# Reshaping a nanobody surface around a helical tryptophan

The most distinctive feature of this site is a tryptophan, one of only two in the target, on a helix whose neighbouring turns also present phenylalanine, tyrosine and glutamine. The target is a plant-specific domain of the TIGR01589 family, from Poaceae, the grasses. The binder is a nanobody, a single antibody domain that makes contact mainly through three loops, CDR1, CDR2 and CDR3. Both chains are numbered sequentially from their first residue.

Target sequence: MALGDNSNPASYIHTVQHLIERCMTFGMSMEECMEALAKRADVQPVVTSTVWKELEKENKEFFDQYKQWMSEKRSATSNS

Starting nanobody: EVQLVESGGGLVQAGGSLRLSCVASGIRLVFAIMAWYRQPPGNERDWVATIRFGDTTYADSVKGRFTVSRDNAKNTLYLQMNSLEPEDTATYYCWDLTRKIWGQGTLVTVSS

Backbone model:
Amino acid sequence: MALGDNSNPASYIHTVQHLIERCMTFGMSMEECMEALAKRADVQPVVTSTVWKELEKENKEFFDQYKQWMSEKRSATSNS
Amino acid sequence: EVQLVESGGGLVQAGGSLRLSCVASGIRLVFAIMAWYRQPPGNERDWVATIRFGDTTYADSVKGRFTVSRDNAKNTLYLQMNSLEPEDTATYYCWDLTRKIWGQGTLVTVSS
Repeated sequence: MALGDNSNPASYIHTVQHLIERCMTFGMSMEECMEALAKRADVQPVVTSTVWKELEKENKEFFDQYKQWMSEKRSATSNS
Repeated sequence: EVQLVESGGGLVQAGGSLRLSCVASGIRLVFAIMAWYRQPPGNERDWVATIRFGDTTYADSVKGRFTVSRDNAKNTLYLQMNSLEPEDTATYYCWDLTRKIWGQGTLVTVSS
């Protein structure tokens, strides 16, 4: 998957945003999404985290609930 | 501008099935917590089902008969209604819990 050859930066960012959205349908955290996109789409993790944080700013209440939902699904169990 | 538009309502015999659709515009459903409500004639709106990320919950009166689902590529929320009863007669609304936005409603009439 080649990104950004003749694309402007906005097109690349929109592509990364859509990839993040797909990761979220699988219940992935930001860190998991960073790893997956690096391996599967050759997206630098810093790009993924930057786009994720921007989406979070635009959708703060939604992302707060998403994080709580992820925590619930992964169990309240903690070894720490 | 955010809009929710329901469709798929109509007249159906008891025991029949219908699938309702709620098409969203102005928002992406991947960033929404969605629900279905219904309003029987002359009554208040009653909660039917909620889809929150990957979890679904249902009112006791519809469990086992209704299924909520979502197609993020089509930006559409669905309600599959099986084994319909006359008591299911109502205007059905989709609801965006995050933004507090109602759809316009679609009428379902179940005849005996």

The tryptophan is W69. With F62, Q65 and Y66 it forms a largely aromatic strip, flanked by acidic E21 and E72 and basic K73. In the starting model, F53 of the binder's CDR2 lay across that strip, R52 and D55 sat against W69, and F31 of CDR1 reached E21, L55, F62 and F63. R28 paired with E21, R52 with E72, and D55 with K73.

Every structure described here was computed, and so was every verdict on binding; nothing was measured. Each variant was compared with the incumbent, the best design up to that point.

1. The first variant carried A32S, a mutation in CDR1. It was predicted to leave the stability of the complex about unchanged, so the starting design remained the incumbent. A32 had only grazed F62, and the model did not place S32 with confidence. A small side chain had replaced another at the margin of the interface, which probably explains why so little changed.

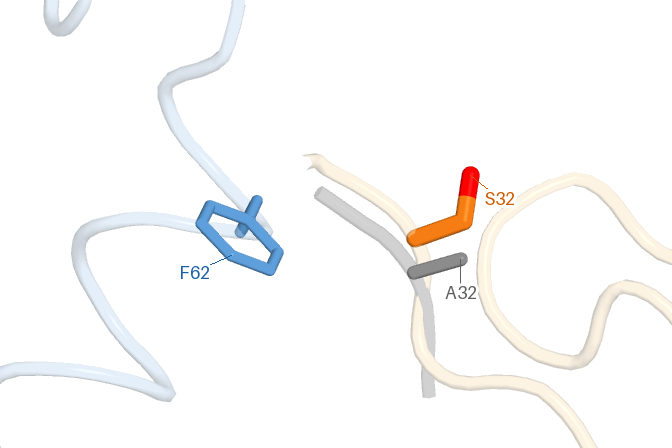
The A32S mutation beside target residue F62, with the old side chain in gray, the new one in orange and the target in blue. These views use one predicted model apiece and draw its polar contacts as dashes; the text counts only contacts that most of the models share.

2. Two mutations came together in the next variant: R28S in CDR1 and R52I in CDR2. The pair was predicted to destabilize the complex, and the incumbent stayed. R28 had bonded to H18 and paired with E21, while R52 had rested on W69 and paired with E72. Neither replacement was placed confidently. Losing two positive charges beside acidic residues is a likely cause, though the variant cannot say which loss mattered more.

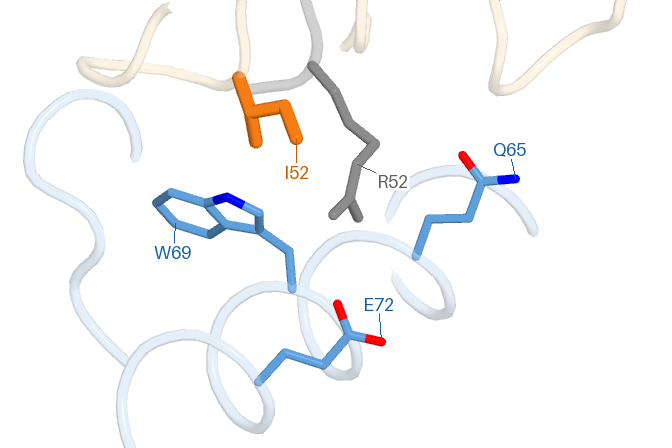
The R52I mutation near target residues Q65, W69 and E72.

3. F53P replaced the large aromatic residue of CDR2 with a compact, rigid one. This variant was predicted to stabilize the complex by a large margin and became the incumbent. F53 had covered F62, Q65, Y66 and W69; P53 kept only F62 and Y66. Elsewhere, I33 gained F62, and T98 of CDR3 gained both packing and a hydrogen bond with Q65. Bonds from R28 to H18 and from D55 to W69 disappeared, as did the R52–E72 salt bridge. Perhaps the smaller residue let the other loops settle closer, but a tally of contacts does not account for so large a gain.

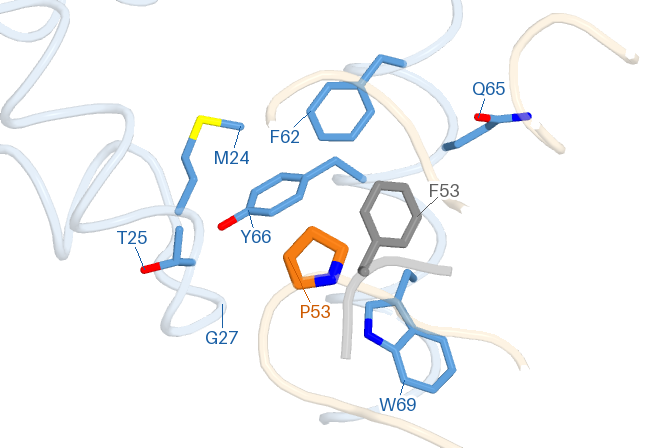
The F53P mutation among target residues M24, T25, G27, F62, Q65, Y66 and W69.

4. The fourth variant joined R28Y in CDR1 to R99N in CDR3. Together they were predicted to destabilize the complex severely, and the incumbent was kept. R28 had held a salt bridge with E21, whereas R99 had only brushed N59. The model was unsure of both new side chains. Tyrosine carries no charge to answer E21, a plausible source of the loss, but R99N was never tried alone.

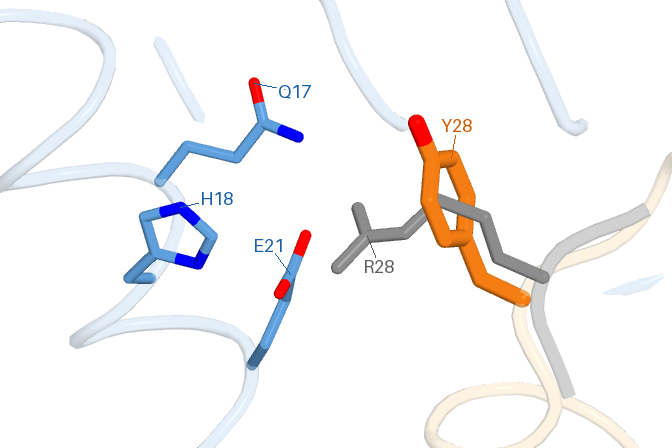
The R28Y mutation laid onto the earlier design's pose, near target residues Q17, H18 and E21.

5. R52K and D55N, both in CDR2, were combined next. The double variant was predicted to destabilize the complex and was not carried forward. K52 still lay against W69, as R52 had, but N55 lost the steady contact that D55 had made there. Asparagine is close to aspartate in size but lacks its negative charge, which may matter near K73. The two effects cannot be separated here.

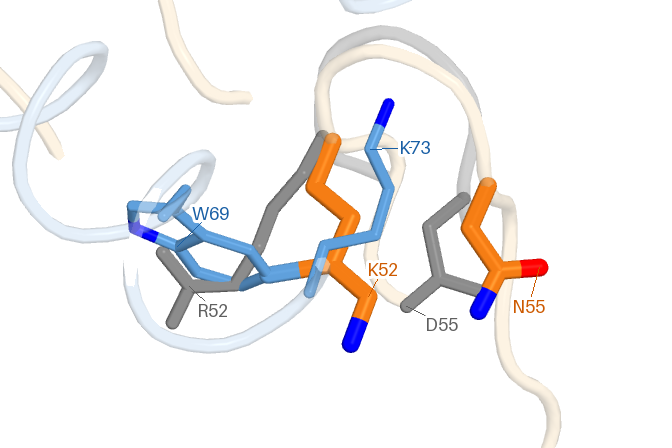
The R52K and D55N mutations near target residues W69 and K73.

6. In CDR1, F31V exchanged an aromatic ring for a small branched side chain. The variant was predicted to destabilize the complex drastically, leaving the incumbent in place. F31 had touched E21, L55, N59, F62 and F63, making it a broad anchor between two parts of the target. V31 had no confidently modelled position. Valine is probably too small to fill the space that the ring had occupied.

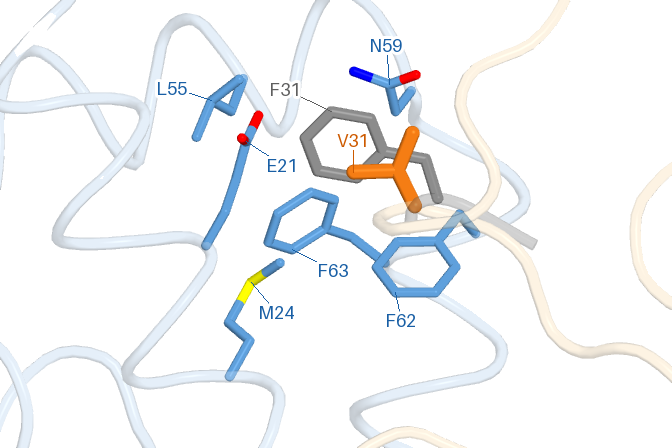
The F31V mutation near target residues E21, M24, L55, N59, F62 and F63.

7. P53L and T57L placed two leucines in CDR2. This variant, too, was predicted to destabilize the complex greatly, and P53 was retained. P53 had packed against F62 and Y66, while T57 had no steady contact with the target. Neither leucine was placed with confidence. A flexible side chain may suit position 53 less well than proline's compact ring, although T57L could have contributed.

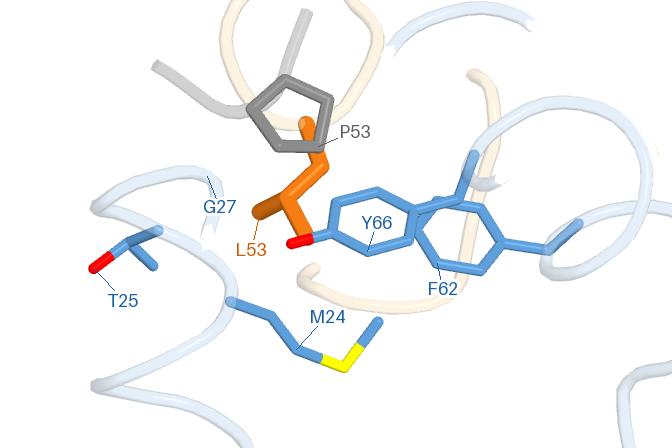
The P53L mutation near target residues M24, T25, G27, F62 and Y66.

8. L97F enlarged a hydrophobic side chain in CDR3. It was predicted to destabilize the complex, so L97 stayed. Both the old and new residues only skimmed Q65, and the contacts therefore do not explain the result. Aromatic bulk may simply have been hard to accommodate at this position.

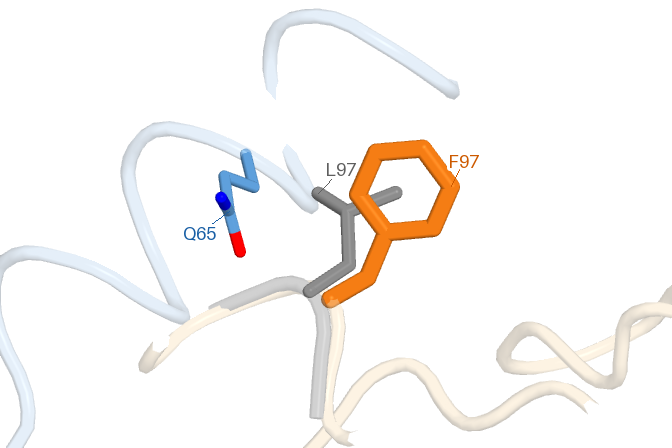
The L97F mutation beside target residue Q65.

9. D55Y put a neutral aromatic ring in CDR2 where an acid had been. The mutation was predicted to destabilize the complex, and the incumbent was unchanged. Y55 still packed against W69, just as D55 had. Keeping that contact was evidently not enough in the model; the missing negative charge, close to the basic K73, is the likelier reason.

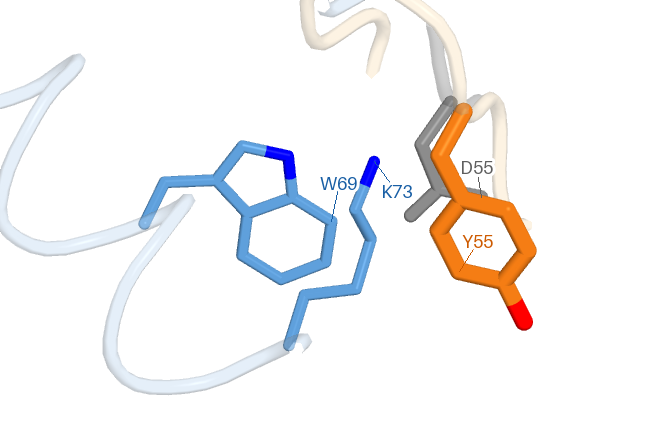
The D55Y mutation near target residues W69 and K73.

10. I33V shortened a hydrophobic side chain in CDR1 by one carbon. Even this small trim was predicted to destabilize the complex, and I33 was kept. The isoleucine had packed on F62 and Q65, but V33 touched both only lightly. The smaller side chain probably left part of the aromatic strip poorly covered.

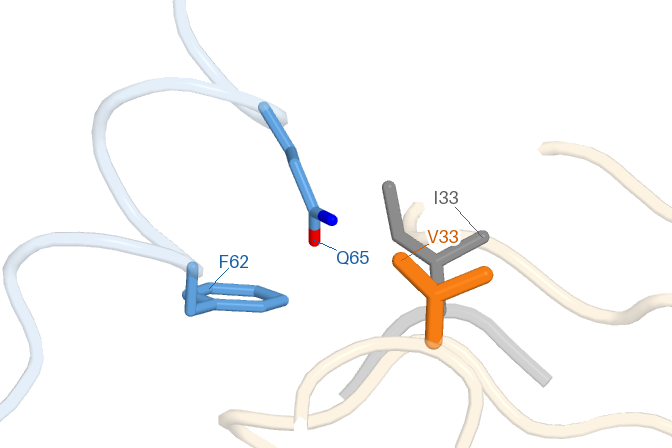
The I33V mutation near target residues F62 and Q65.

11. F31Y kept the aromatic ring of CDR1 and added a hydroxyl group. The variant was predicted to stabilize the complex and became the new incumbent. Y31 held on to E21, N59, F62 and F63, gained M24 and gave up L55. It also formed a hydrogen bond with E21. That polar contact, added without sacrificing the ring, is a reasonable explanation for the gain.

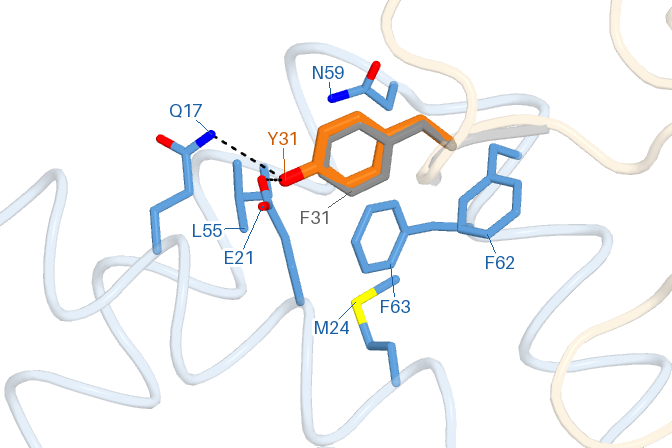
The F31Y mutation near target residues Q17, E21, M24, L55, N59, F62 and F63.

12. Y31R tested a long, positively charged side chain at the same CDR1 position. It was predicted to destabilize the complex severely, and Y31 remained. The tyrosine's bond to E21 and its packing on M24, N59, F62 and F63 had no confident replacement. Arginine could in principle pair with E21, but it lacks an aromatic ring to set against F62 and F63, which probably cost more.

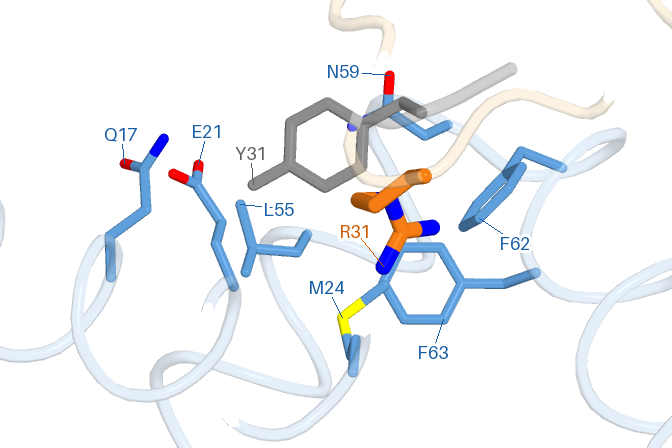
The Y31R mutation laid onto the earlier design's pose, near target residues Q17, E21, M24, L55, N59, F62 and F63.

13. I33M in CDR1 and G54P in CDR2 were introduced together. The pair was predicted to stabilize the complex, and both mutations entered the incumbent. M33 extended the contact of I33 with Q65 to Y66 and W69. P54 packed on F26, G27 and K73, where G54 had merely brushed T25. D55 now paired with K73, and the backbone of R52 bonded to W69. Extra hydrophobic surface at both positions is a likely contributor, but the variant does not divide the credit.

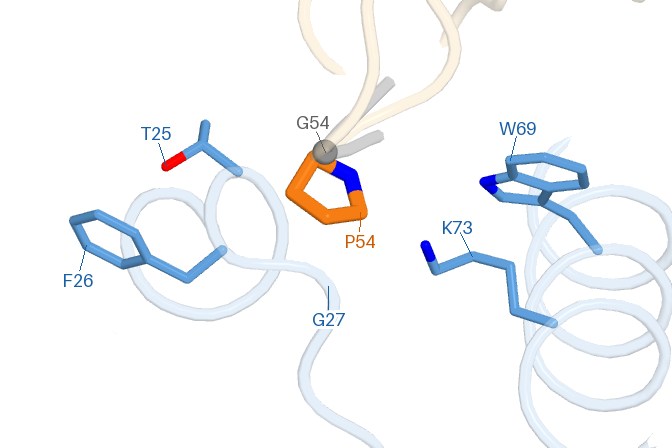
The G54P mutation near target residues T25, F26, G27, W69 and K73.

14. R52P set a third proline beside P53 and P54 in CDR2. The variant was predicted to destabilize the complex drastically, and R52 was kept. P52 still packed on W69, but the backbone hydrogen bonds from positions 52 and 53 to W69 were gone. M33 gained F62, and P53 gained M24 and Y66, without rescuing the design. The loss of arginine's long, charged side chain may be part of the reason.

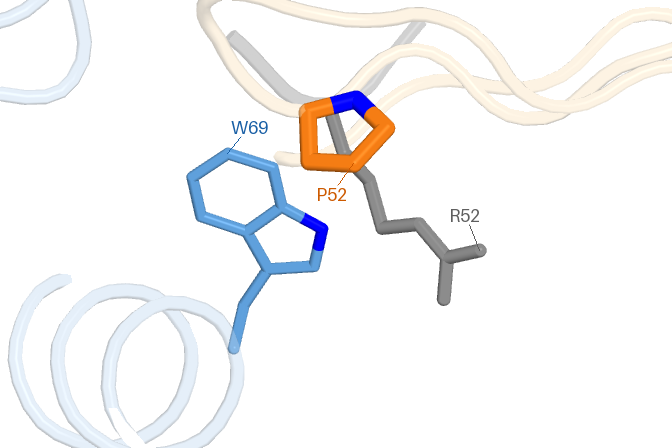
The R52P mutation beside target residue W69.

15. R52F offered an aromatic ring to the aromatic strip. The mutation was nevertheless predicted to destabilize the complex, and the incumbent held. F52 touched F62, Q65, Y66 and W69, a wider reach than that of R52, and D55 gained a hydrogen bond to W69. In exchange, M33 lost Y66 and W69, and the backbone bonds from positions 52 and 53 vanished. The new ring may have displaced M33 rather than added to it.

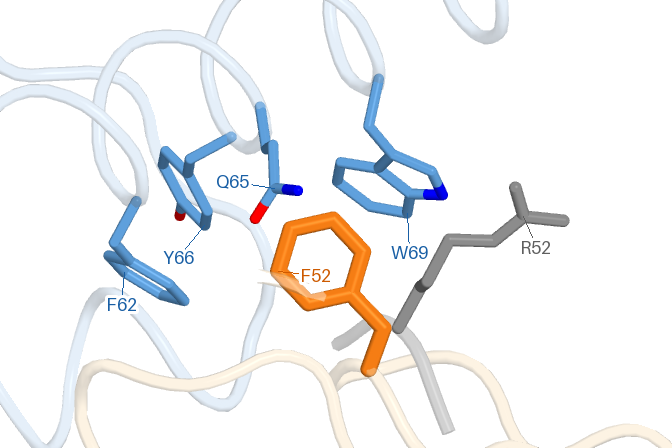
The R52F mutation near target residues F62, Q65, Y66 and W69.

16. P54W replaced a compact CDR2 residue with the largest side chain available. It was predicted to destabilize the complex severely, so P54 stayed. The proline had packed on F26, G27 and K73; the model could not settle on a position for W54. Its bulk was probably too great for the space that proline had filled.

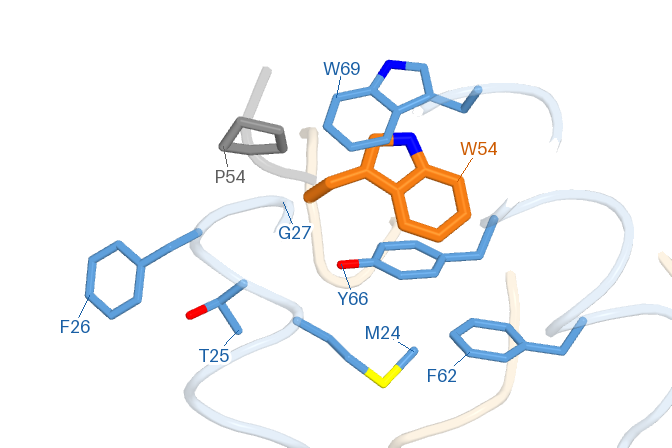
The P54W mutation near target residues M24, T25, F26, G27, F62, Y66 and W69.

17. Y31R was tried again, now alongside M33 and P54. Once more it was predicted to destabilize the complex severely, and Y31 was retained. The lost contacts were the bond to E21 and the packing on E21, N59, F62 and F63, and R31 was again not placed with confidence. The changed surroundings did not remove the apparent need for an aromatic ring.

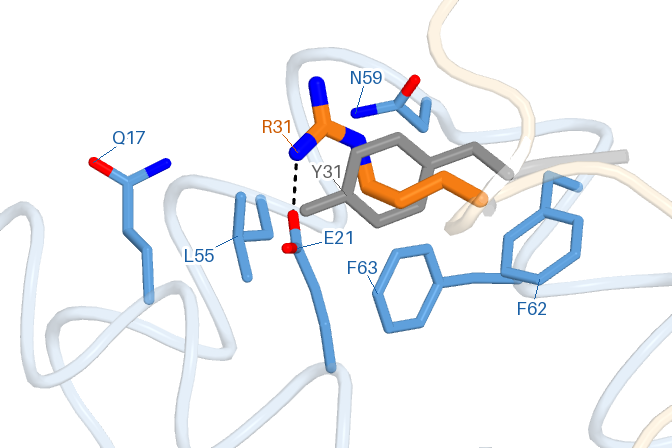
The Y31R mutation near target residues Q17, E21, L55, N59, F62 and F63.

18. R52W tested a still larger aromatic residue in CDR2. The variant was predicted to destabilize the complex by a wide margin and was set aside. W52 reached F62, Q65, Y66 and W69, but M33 lost Q65 and W69, and the backbone bonds from positions 52 and 53 to W69 disappeared. As with phenylalanine, the large ring seems to have competed with its neighbour for the same surface.

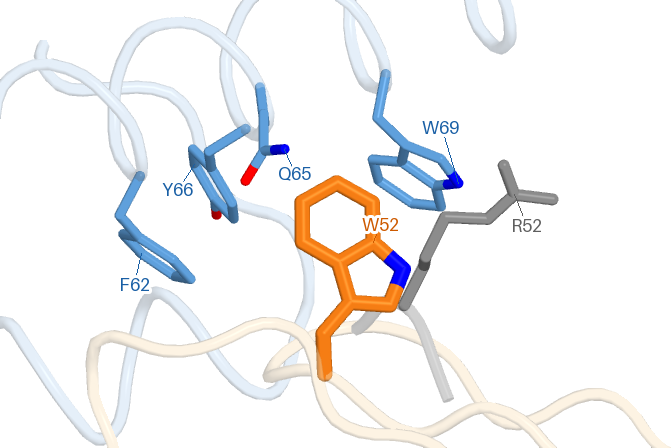
The R52W mutation near target residues F62, Q65, Y66 and W69.

19. M33Y brought an aromatic residue to the centre of CDR1's contact with the strip. It was predicted to stabilize the complex and replaced the incumbent. Y33 kept Q65, Y66 and W69 and added F62, while D55 gained a hydrogen bond to W69. The backbone bonds from positions 52 and 53 to W69 were lost, as was P54's contact with G27. An aromatic ring among aromatic neighbours plausibly outweighed those losses.

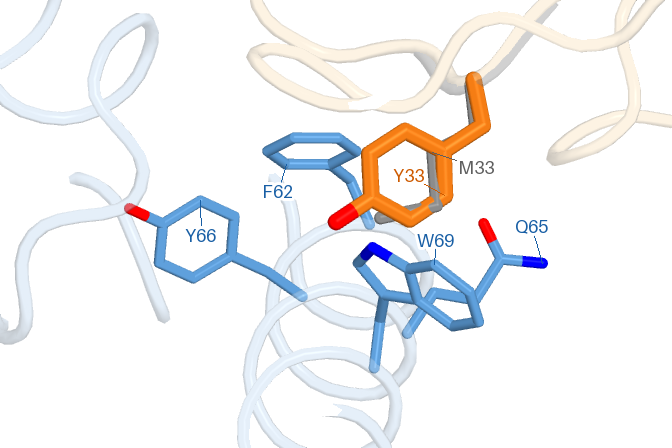
The M33Y mutation near target residues F62, Q65, Y66 and W69.

The last variant was the best overall, predicted to be far more stable in complex than the starting design. It carries four mutations relative to that design: F31Y, I33Y, F53P and G54P.

Final nanobody: EVQLVESGGGLVQAGGSLRLSCVASGIRLVYAYMAWYRQPPGNERDWVATIRPPDTTYADSVKGRFTVSRDNAKNTLYLQMNSLEPEDTATYYCWDLTRKIWGQGTLVTVSS

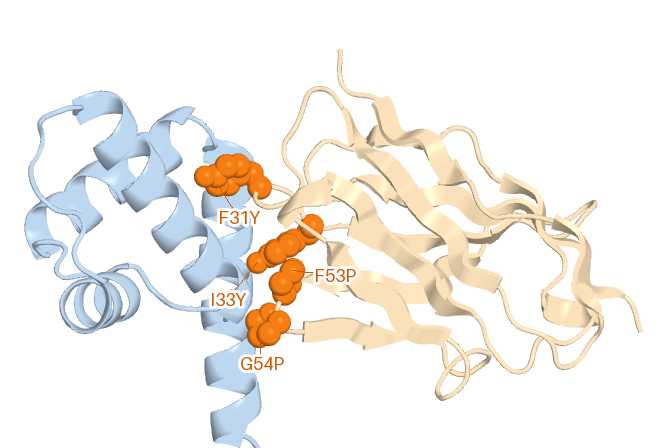
The whole final complex, with the target in pale blue, the binder in pale orange and the side chains that differ from the start as orange spheres.

What this target wants from a binder, so far as the predictions show, is aromatic side chains from CDR1 set against a compact CDR2. Position 31 favors an aromatic ring that can also bond to E21: tyrosine surpassed phenylalanine, while valine and arginine fared far worse. Position 33 favors reach across F62, Q65, Y66 and W69. Tyrosine did best there and valine fell short of isoleucine; methionine's share in its paired gain remains uncertain.

In CDR2, position 53 favors proline over phenylalanine, and probably over leucine, which was tested only alongside T57L. Position 54 tolerates proline but not tryptophan, although proline's own benefit was never isolated. Position 52 favors arginine. Proline, phenylalanine and tryptophan all lost ground there, even though the two aromatics made more contacts, so counting contacts is a poor guide at this position. Position 55 favors an acid that can pair with K73 and bond to W69; tyrosine was worse, and asparagine was worse in combination with R52K.

At the edges, R28 is best left to pair with E21, though its replacements were tested only in pairs. T98 is worth keeping for its contacts with E61, F62 and Q65, though it was never varied. The predictions advise against extra bulk at positions 52, 54 and 97, against trimming the side chains at 31 and 33, and against giving up the charge at 55.